# Side-chain swaps in a minibinder against a Synechococcus HigA antidote protein

The binder covered a largely helical surface of the target, a HigA family addiction module antidote protein from an unclassified Synechococcus. Aromatic and aliphatic side chains formed the middle of this surface, with arginines, a histidine and a lysine around its edge. The binder, 80 residues long, lay against it with two helices.

Target sequence, possibly one domain of the protein: MTRAANQESRINAIVKGRRAITADTDLRLCRFFGFSEGFWLRMQTSHDLKLAKQALANVLPAIEPLQST

Starting binder: NEEEEEEAIEIALDLLEDTKAVVDLAEDVLEDLMEEASEAAKSKNSEGASRLRRMAADLRENYEKATSFIQKVEAAASSD

Modelled complex:
């Protein structure tokens, strides 16, 4: 019903158990292992987005896109 | 030398939990990429399937580096 409650439910379904990767963690690990900066953040974003799309399958169609053309 | 080894171990332990977190993420993302590549191949989207397989290969390489690091740190801790 409320947007805050709905968003919190989505986040809980996606980030169950806490291991969110922070920018601090990404930079330290990428420096240490020699990966490109942001590698882990990009992976986390891709995964979180996939899970969120699945969780929001009934919600997103109800949101009308903003017509800006 | 012994001072350099102690610093390396300390850095490794500080990074261990963060490394485990990204390994956990990598396992989920690898599964996603392989599934998406299979779906692309079934849809005759060979370019999409190839891109997804290359992304998975890059991730797997980084995943193996990270898991190898975890194994080395844990082996050192248990032997000492």
């Amino acid at each position: 019903m409320t947007r805050a409650a709905n968003q919190e439910s989505r986040i809980n379904a996606i980030v169950k158990g806490r291991r969110a990767i922070t920018a601090d963690t990404d930079l330290r690990l990428c420096r240490f292992f020699g990966f490109s900066e942001g590698f882990w953040l990009r992976m986390q974003t891709s995964h979180d987005l996939k899970l969120a799309k699945q969780a929001l399958a009934n919600v997103l169609p109800a949101i009308e896109p903003l017509q800006s053309t | 030398n012994e001072e350099e080894e102690e610093e390396a171990i300390e850095i490794a332990l500080d990074l261990l939990e963060d490394t485990k977190a990204v390994v956990d993420l990598a396992e989920d993302v690898l599964e996603d990429l392989m599934e998406e590549a299979s779906e692309a191949a079934k849809s005759k989207n060979s370019e999409g399937a190839s891109r997804l397989r290359r992304m998975a290969a890059d991730l797997r390489e980084n995943y193996e580096k990270a898991t190898s690091f975890i194994q080395k740190v844990e082996a050192a801790a248990s032997s000492d």

All structures and binding outcomes described here were computed, and none was measured. Each round applied one or two swaps to the best design so far and was compared with that design.

## The first helix and the aromatic patch

Round 1 changed D to I at position 14 of the binder's first helix. The design ranked about the same as the start, and the swap was not kept. Neither side chain made steady contact with the target, so the added hydrophobic surface apparently had nothing to cover.

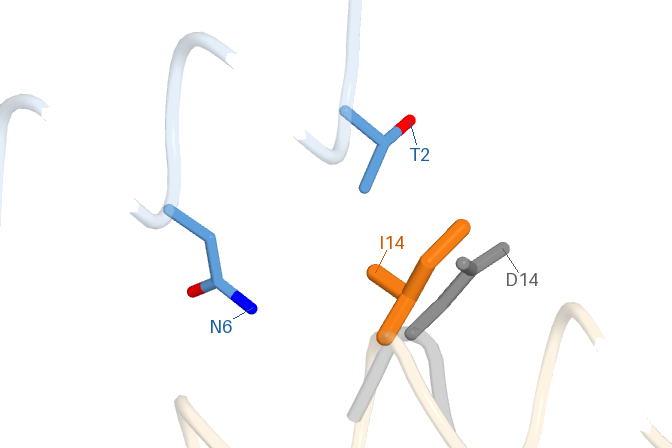
The swap of D to I at position 14 near target T2 and N6, with the old binder overlaid on the new pose, the old side chain in gray, the new one in orange and target residues in blue. The close-ups each come from a single predicted structure, whose polar contacts are dashed; only those that persist from model to model count as bonds in the text.

Round 2 combined A to I at position 21, in the first helix, with N to I at position 62, in the second. The predicted effect was positive, and both swaps were carried forward. Binder A21 had touched only target R19, whereas isoleucine also reached target R18 and I21. At position 62, the neighbors remained target F35, F39 and W40, but a nonpolar side chain now lay against these rings in place of an amide, which is costly to bury without hydrogen-bond partners.

Nearby, binder K65 and A66 came into contact with target F33, and binder D18 gained a hydrogen bond to target T25, while binder A26 and L59 lost touch with target W40. Either isoleucine could plausibly have helped, and their contributions were not separated.

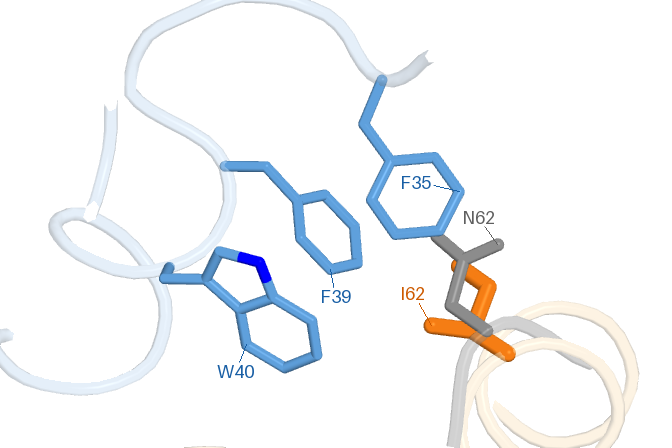
The swap of N to I at position 62 beside target F35, F39 and W40, with the old binder overlaid on the new pose.

In round 3, E to W at position 17 accompanied D to T at position 18. The pair ranked worse and was discarded. The tryptophan, like the glutamate before it, found no steady partner. Binder T18 still lay against target T25 and L29, but lacked the aspartate's hydrogen bond to T25 and its salt bridge with target R19. A new salt bridge from binder D14 to target R28 evidently did not compensate. Removing an acid from this arginine-rich edge may have been costly, although the exposed tryptophan could also have contributed.

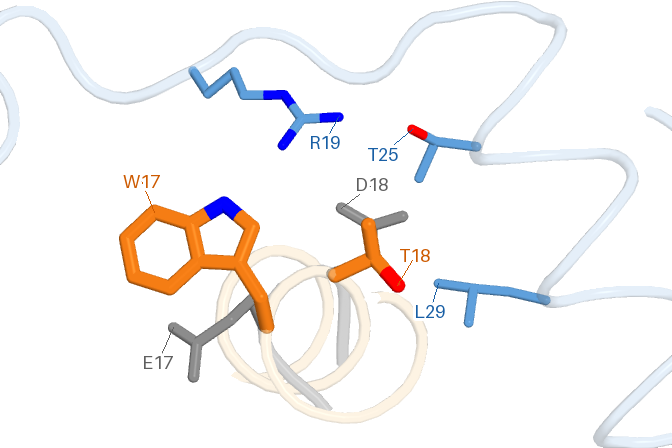
The swaps of D to T at position 18 and E to W at position 17, with target R19, T25 and L29 and the old binder overlaid on the new pose.

## The second helix along the target's aromatic rings

Round 4 introduced L to F at position 52 and K to M at position 65. This design ranked better and became the best design so far. Position 52 had no steady target contact with either residue. Binder K65 had rested on target F33, and methionine touched both F33 and F35. Methionine offers a long, flexible side chain without lysine's charge, which probably suited these phenylalanines. An indirect effect of binder F52 on the helix could not be excluded.

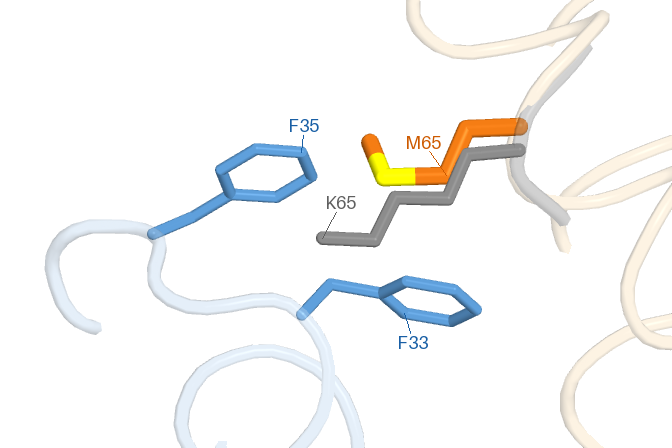
The swap of K to M at position 65 beside target F33 and F35.

Round 5 made a single swap, A to L at position 66, with a positive predicted effect. It was retained. The alanine had reached only target F33, while leucine extended to target W40 as well. Binder V29 lost its contact with target M43, yet the design improved overall. The likely explanation was that the larger side chain filled space between the aromatic rings and buried more nonpolar surface.

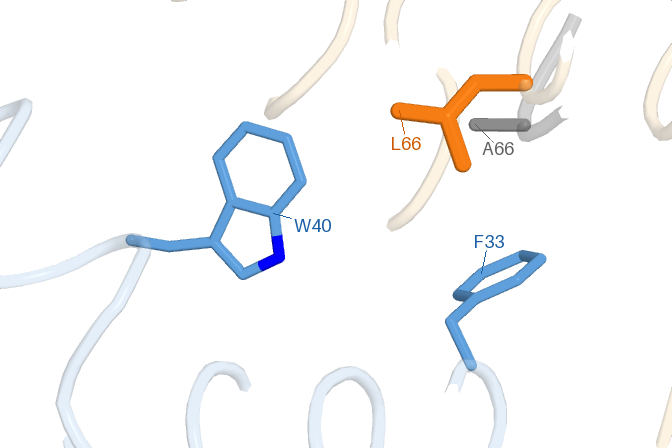
The swap of A to L at position 66 beside target F33 and W40.

## The middle of the first helix and its charged flanks

Round 6 paired E to D at position 17 with V to A at position 22. The ranking was essentially unchanged, so neither was adopted. Binder E17 had only grazed target R19, and the aspartate formed a salt bridge with it. Binder V22 had contacted target I21, L29 and W40, of which alanine kept only W40. Neighboring residues appeared to compensate: binder I21 met target I21, binder L25 met target W40, and binder V29 returned to target M43. The salt bridge between binder D24 and target R18 disappeared.

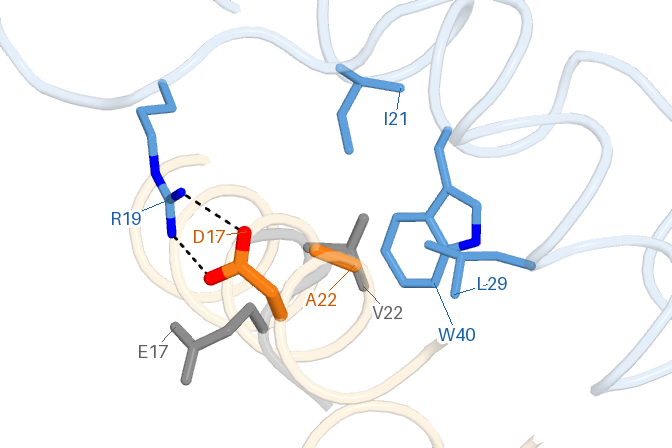
The swaps of V to A at position 22 and E to D at position 17, with target R19, I21, L29 and W40.

E to D at position 17 recurred in round 7, alongside D to L at position 28. The predicted effect was neutral, and the pair was set aside. Binder D17 again bridged to target R19. Binder L28 kept the aspartate's contact with target H47 and replaced its salt bridge to target R18 with nonpolar contact, while binder D24 lost R18 altogether. An arginine can accept a hydrophobic neighbor along its stem, which may explain why the exchange was tolerated.

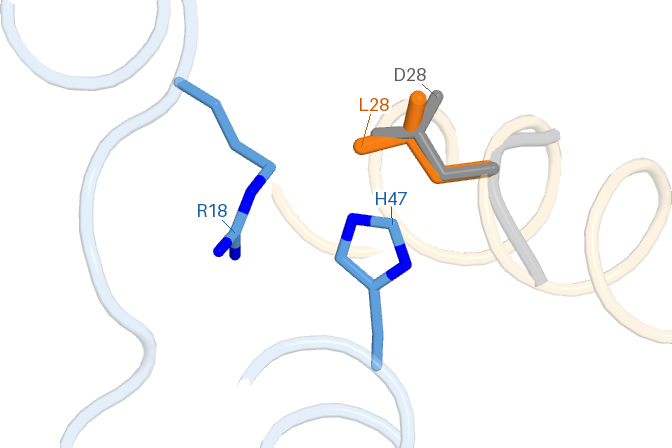
The swap of D to L at position 28 beside target R18 and H47.

Round 8 tested V to A at position 22 with D to T at position 28. The design ranked level with the best design so far and did not replace it. Binder A22 again touched only target W40, with the same adjustments by its neighbors. Binder T28 stayed against target H47 but had no contact with target R18, which also lost its salt bridge to binder D24 and its contact with binder L25. The salt bridges to R18 therefore seemed dispensable.

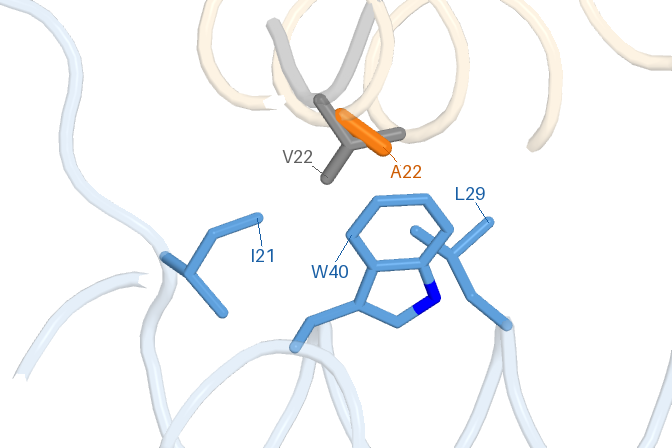
The swap of V to A at position 22, with target I21, L29 and W40 and the old binder overlaid on the new pose.

In round 9, V to A at position 22 was made alone. It had no appreciable predicted effect, and valine stayed. Contacts from this position to target I21 and L29 were lost, as was the salt bridge from binder D24 to target R18, while binder I21, L25 and V29 gained the same hydrophobic partners as before. This suggested that the helix could redistribute its packing around a smaller residue.

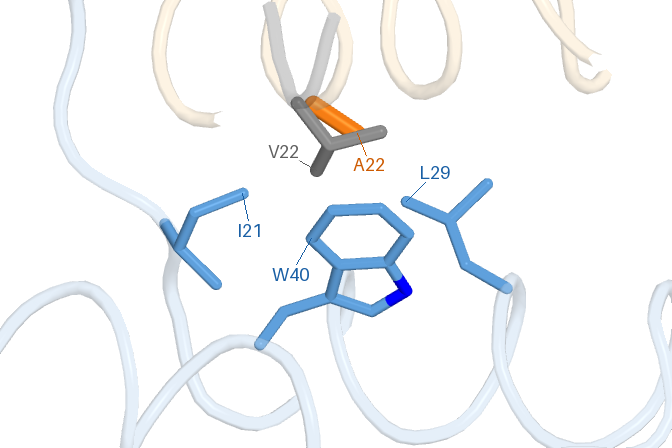
The swap of V to A at position 22 beside target I21, L29 and W40.

Round 10 changed E to D at position 36, farther along the first helix. The design ranked neither better nor worse and was not kept. Both acids formed a salt bridge with target K50, and binder V29 regained target M43. The flexible lysine could presumably accommodate the shorter partner.

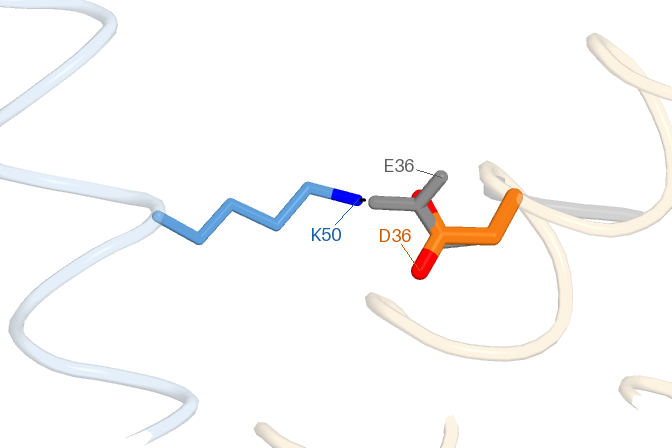
The swap of E to D at position 36 beside target K50.

## The arginine edge and the hydrophobic center

Round 11 brought together D to F at position 24 and I to V at position 62. The predicted effect was negative, and both were dropped. Binder F24 gave up the aspartate's contact and salt bridge with target R18 and touched target I14 instead. Binder V62, one carbon smaller than isoleucine, kept target F35 and W40 but no longer reached F39. Since the salt bridge had been lost earlier without penalty, poorer filling of the aromatic patch was a plausible cause, though neither swap was tested alone.

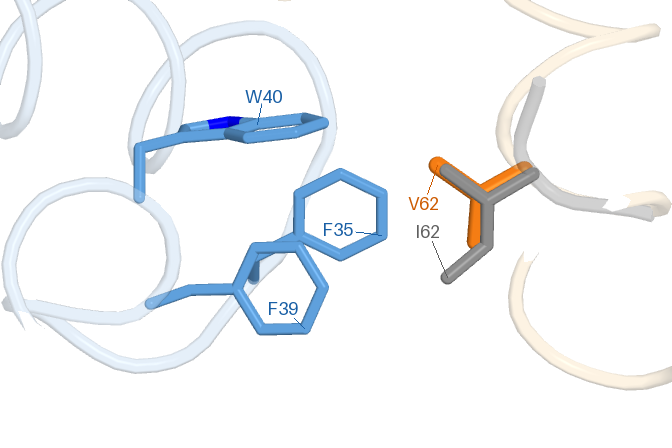
The swap of I to V at position 62 beside target F35, F39 and W40.

Round 12 combined L to H at position 15 with D to V at position 24. The ranking hardly moved, and the best design so far stood. Binder L15 had lain against target R28, L29 and F32, whereas histidine touched only F32. Binder V24 remained against target R18 without a salt bridge, and binder D18 lost the bridge it had by then formed with target R28. The contacts did not explain why these losses cost so little.

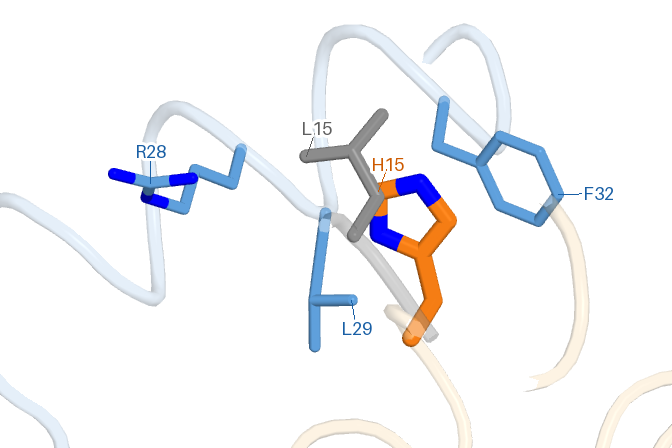
The swap of L to H at position 15 beside target R28, L29 and F32.

In round 13, D to W at position 24 was paired with F to V at position 69. The design ranked far worse and was rejected. Binder W24 lay against target R18, again without a salt bridge. In the second helix, binder F69 had packed against target F32 and F33, but valine only brushed F33. Binder L25 also lost target R18, and binder E35 lost its bridge to target K50, while binder L25 and V29 gained target H47. The loss of ring-to-ring packing was the likeliest cause, given that valine had been tolerated at position 24, but the bulky tryptophan may have added to it.

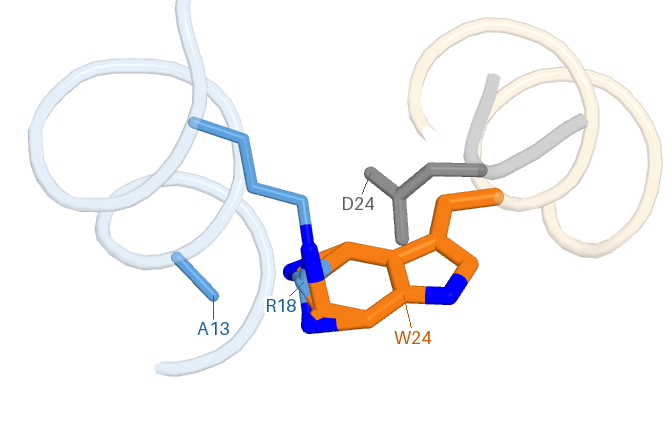
The swap of D to W at position 24 beside target A13 and R18.

Round 14 introduced D to E at position 32 and L to F at position 59. These swaps had a negative predicted effect and were not retained. Binder E32 preserved the hydrogen bond to target H47 and the contact with target K50. Binder F59 kept the leucine's contact with target M43 and added target F39. Elsewhere, binder D24 and L25 no longer packed against target R18, and binder E35 lost its bridge to K50. The swapped residues' own contacts did not account for the decline; the larger side chains may have shifted the fit.

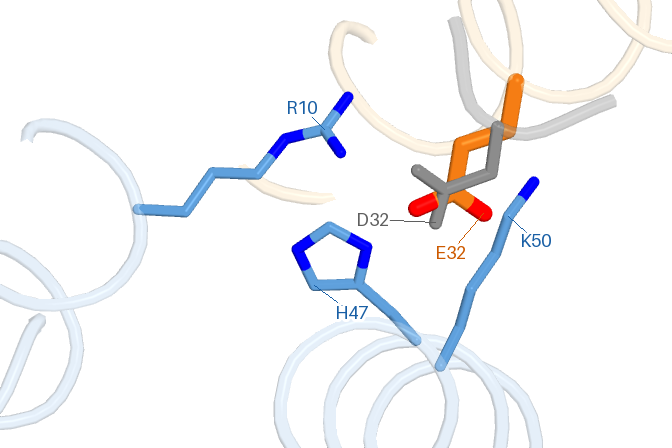
The swap of D to E at position 32 beside target R10, H47 and K50.

D to E at position 24 and I to M at position 62 followed in round 15. They ranked worse, leaving the best design so far in place. Binder E24 formed its salt bridge with target R19 instead of R18, and binder L25 lost R18 too. Binder M62 touched target F35 and F39 but missed W40. As with valine, a hydrophobic replacement covered only part of the aromatic patch, suggesting that isoleucine's shape mattered. In both rounds, however, position 24 had also changed.

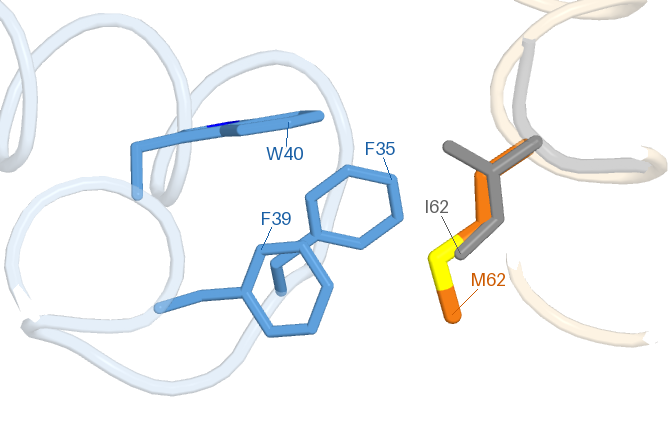
The swap of I to M at position 62 beside target F35, F39 and W40.

## Acidic residues along the first helix

Round 16 joined D to E at position 18 with D to L at position 28. The predicted effect was negligible, and neither swap was carried forward. Binder E18 kept the contacts with target T25 and L29 and the salt bridge with target R28, but not the hydrogen bond to T25. Binder L28 again lay against target R18 and H47, and binder D24 again lost R18. Set beside the threonine in round 3, this hinted that charge at position 18 mattered more than the hydrogen bond, although both rounds included another swap.

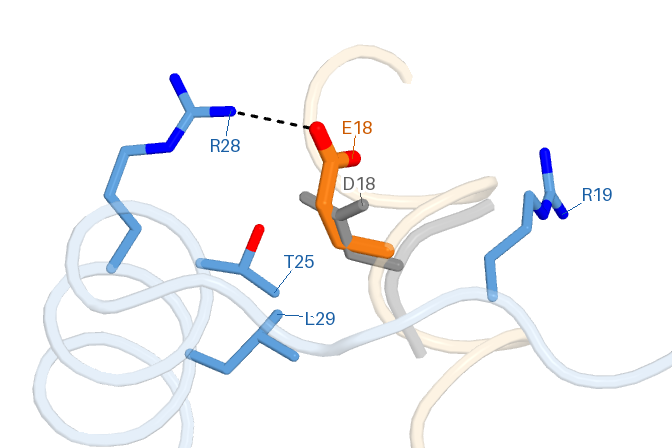
The swap of D to E at position 18 beside target R19, T25, R28 and L29.

Round 17 changed E to R at position 36 and L to G at position 59. The resulting design ranked worse and was discarded. Binder R36 placed a positive charge close to target K50, where an acid had formed a salt bridge. Binder G59 lost the leucine's contact with target M43, and glycine also tends to destabilize helices. The salt bridges from binder E35 to target K50 and binder D24 to target R18 vanished, as did the hydrogen bond from binder D32 to target H47. Binder L25 and V29 gained some packing, but charge repulsion, the missing leucine or both probably outweighed it.

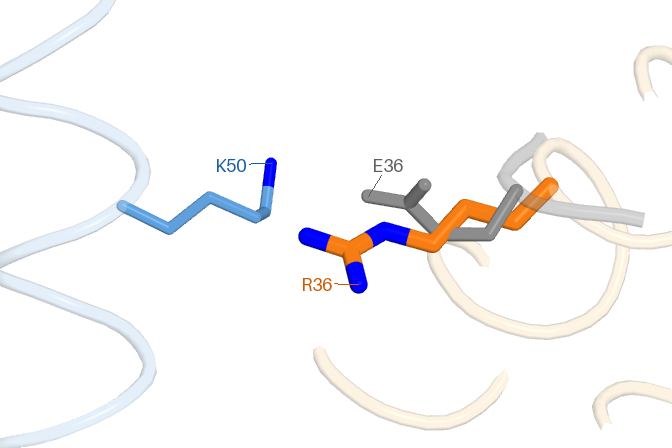
The swap of E to R at position 36 beside target K50, with the old binder overlaid on the new pose.

## The complete interface

The best design overall came from round 5. It carried A to I at position 21, L to F at position 52, N to I at position 62, K to M at position 65 and A to L at position 66. It ranked far better than the start, and its interface was predicted with confidence.

Final binder: NEEEEEEAIEIALDLLEDTKIVVDLAEDVLEDLMEEASEAAKSKNSEGASRFRRMAADLREIYEMLTSFIQKVEAAASSD

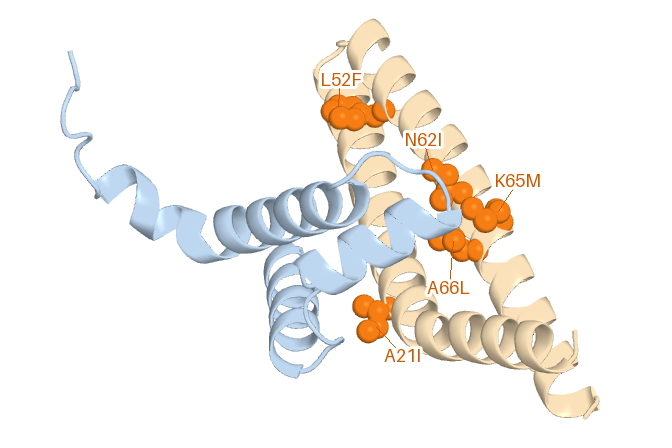
The whole final complex, with the target in pale blue, the binder in pale orange and the side chains that differ from the start as orange spheres.

The predictions favored, above all, close nonpolar coverage of target F32, F33, F35, F39 and W40 by the binder's second helix. Leucine at position 66 was the only improvement isolated as a single swap. Evidence from paired swaps supported isoleucine at 62, methionine at 65, phenylalanine at 69 and leucine at 59, the last facing target M43.

On the binder's first helix, the favored design placed isoleucine at 21 against target R18 and R19, and leucine at 25 against target I21, M43 and Q44. It kept an acid at 18 near target T25 and R28, and acids at 32, 35 and 36 near target H47 and K50. Binder positions 15, 22 and 28 tolerated the replacements tried, and salt bridges to target R18 appeared optional.

With the caveat that each came paired with another swap, the predictions argued against a small residue at binder position 69, valine or methionine at 62, glycine or phenylalanine at 59, threonine at 18, aromatic residues at 24 and a positive charge facing target K50. Hydrophobic bulk at binder positions 14 and 17, where it found no target partner, brought no predicted benefit.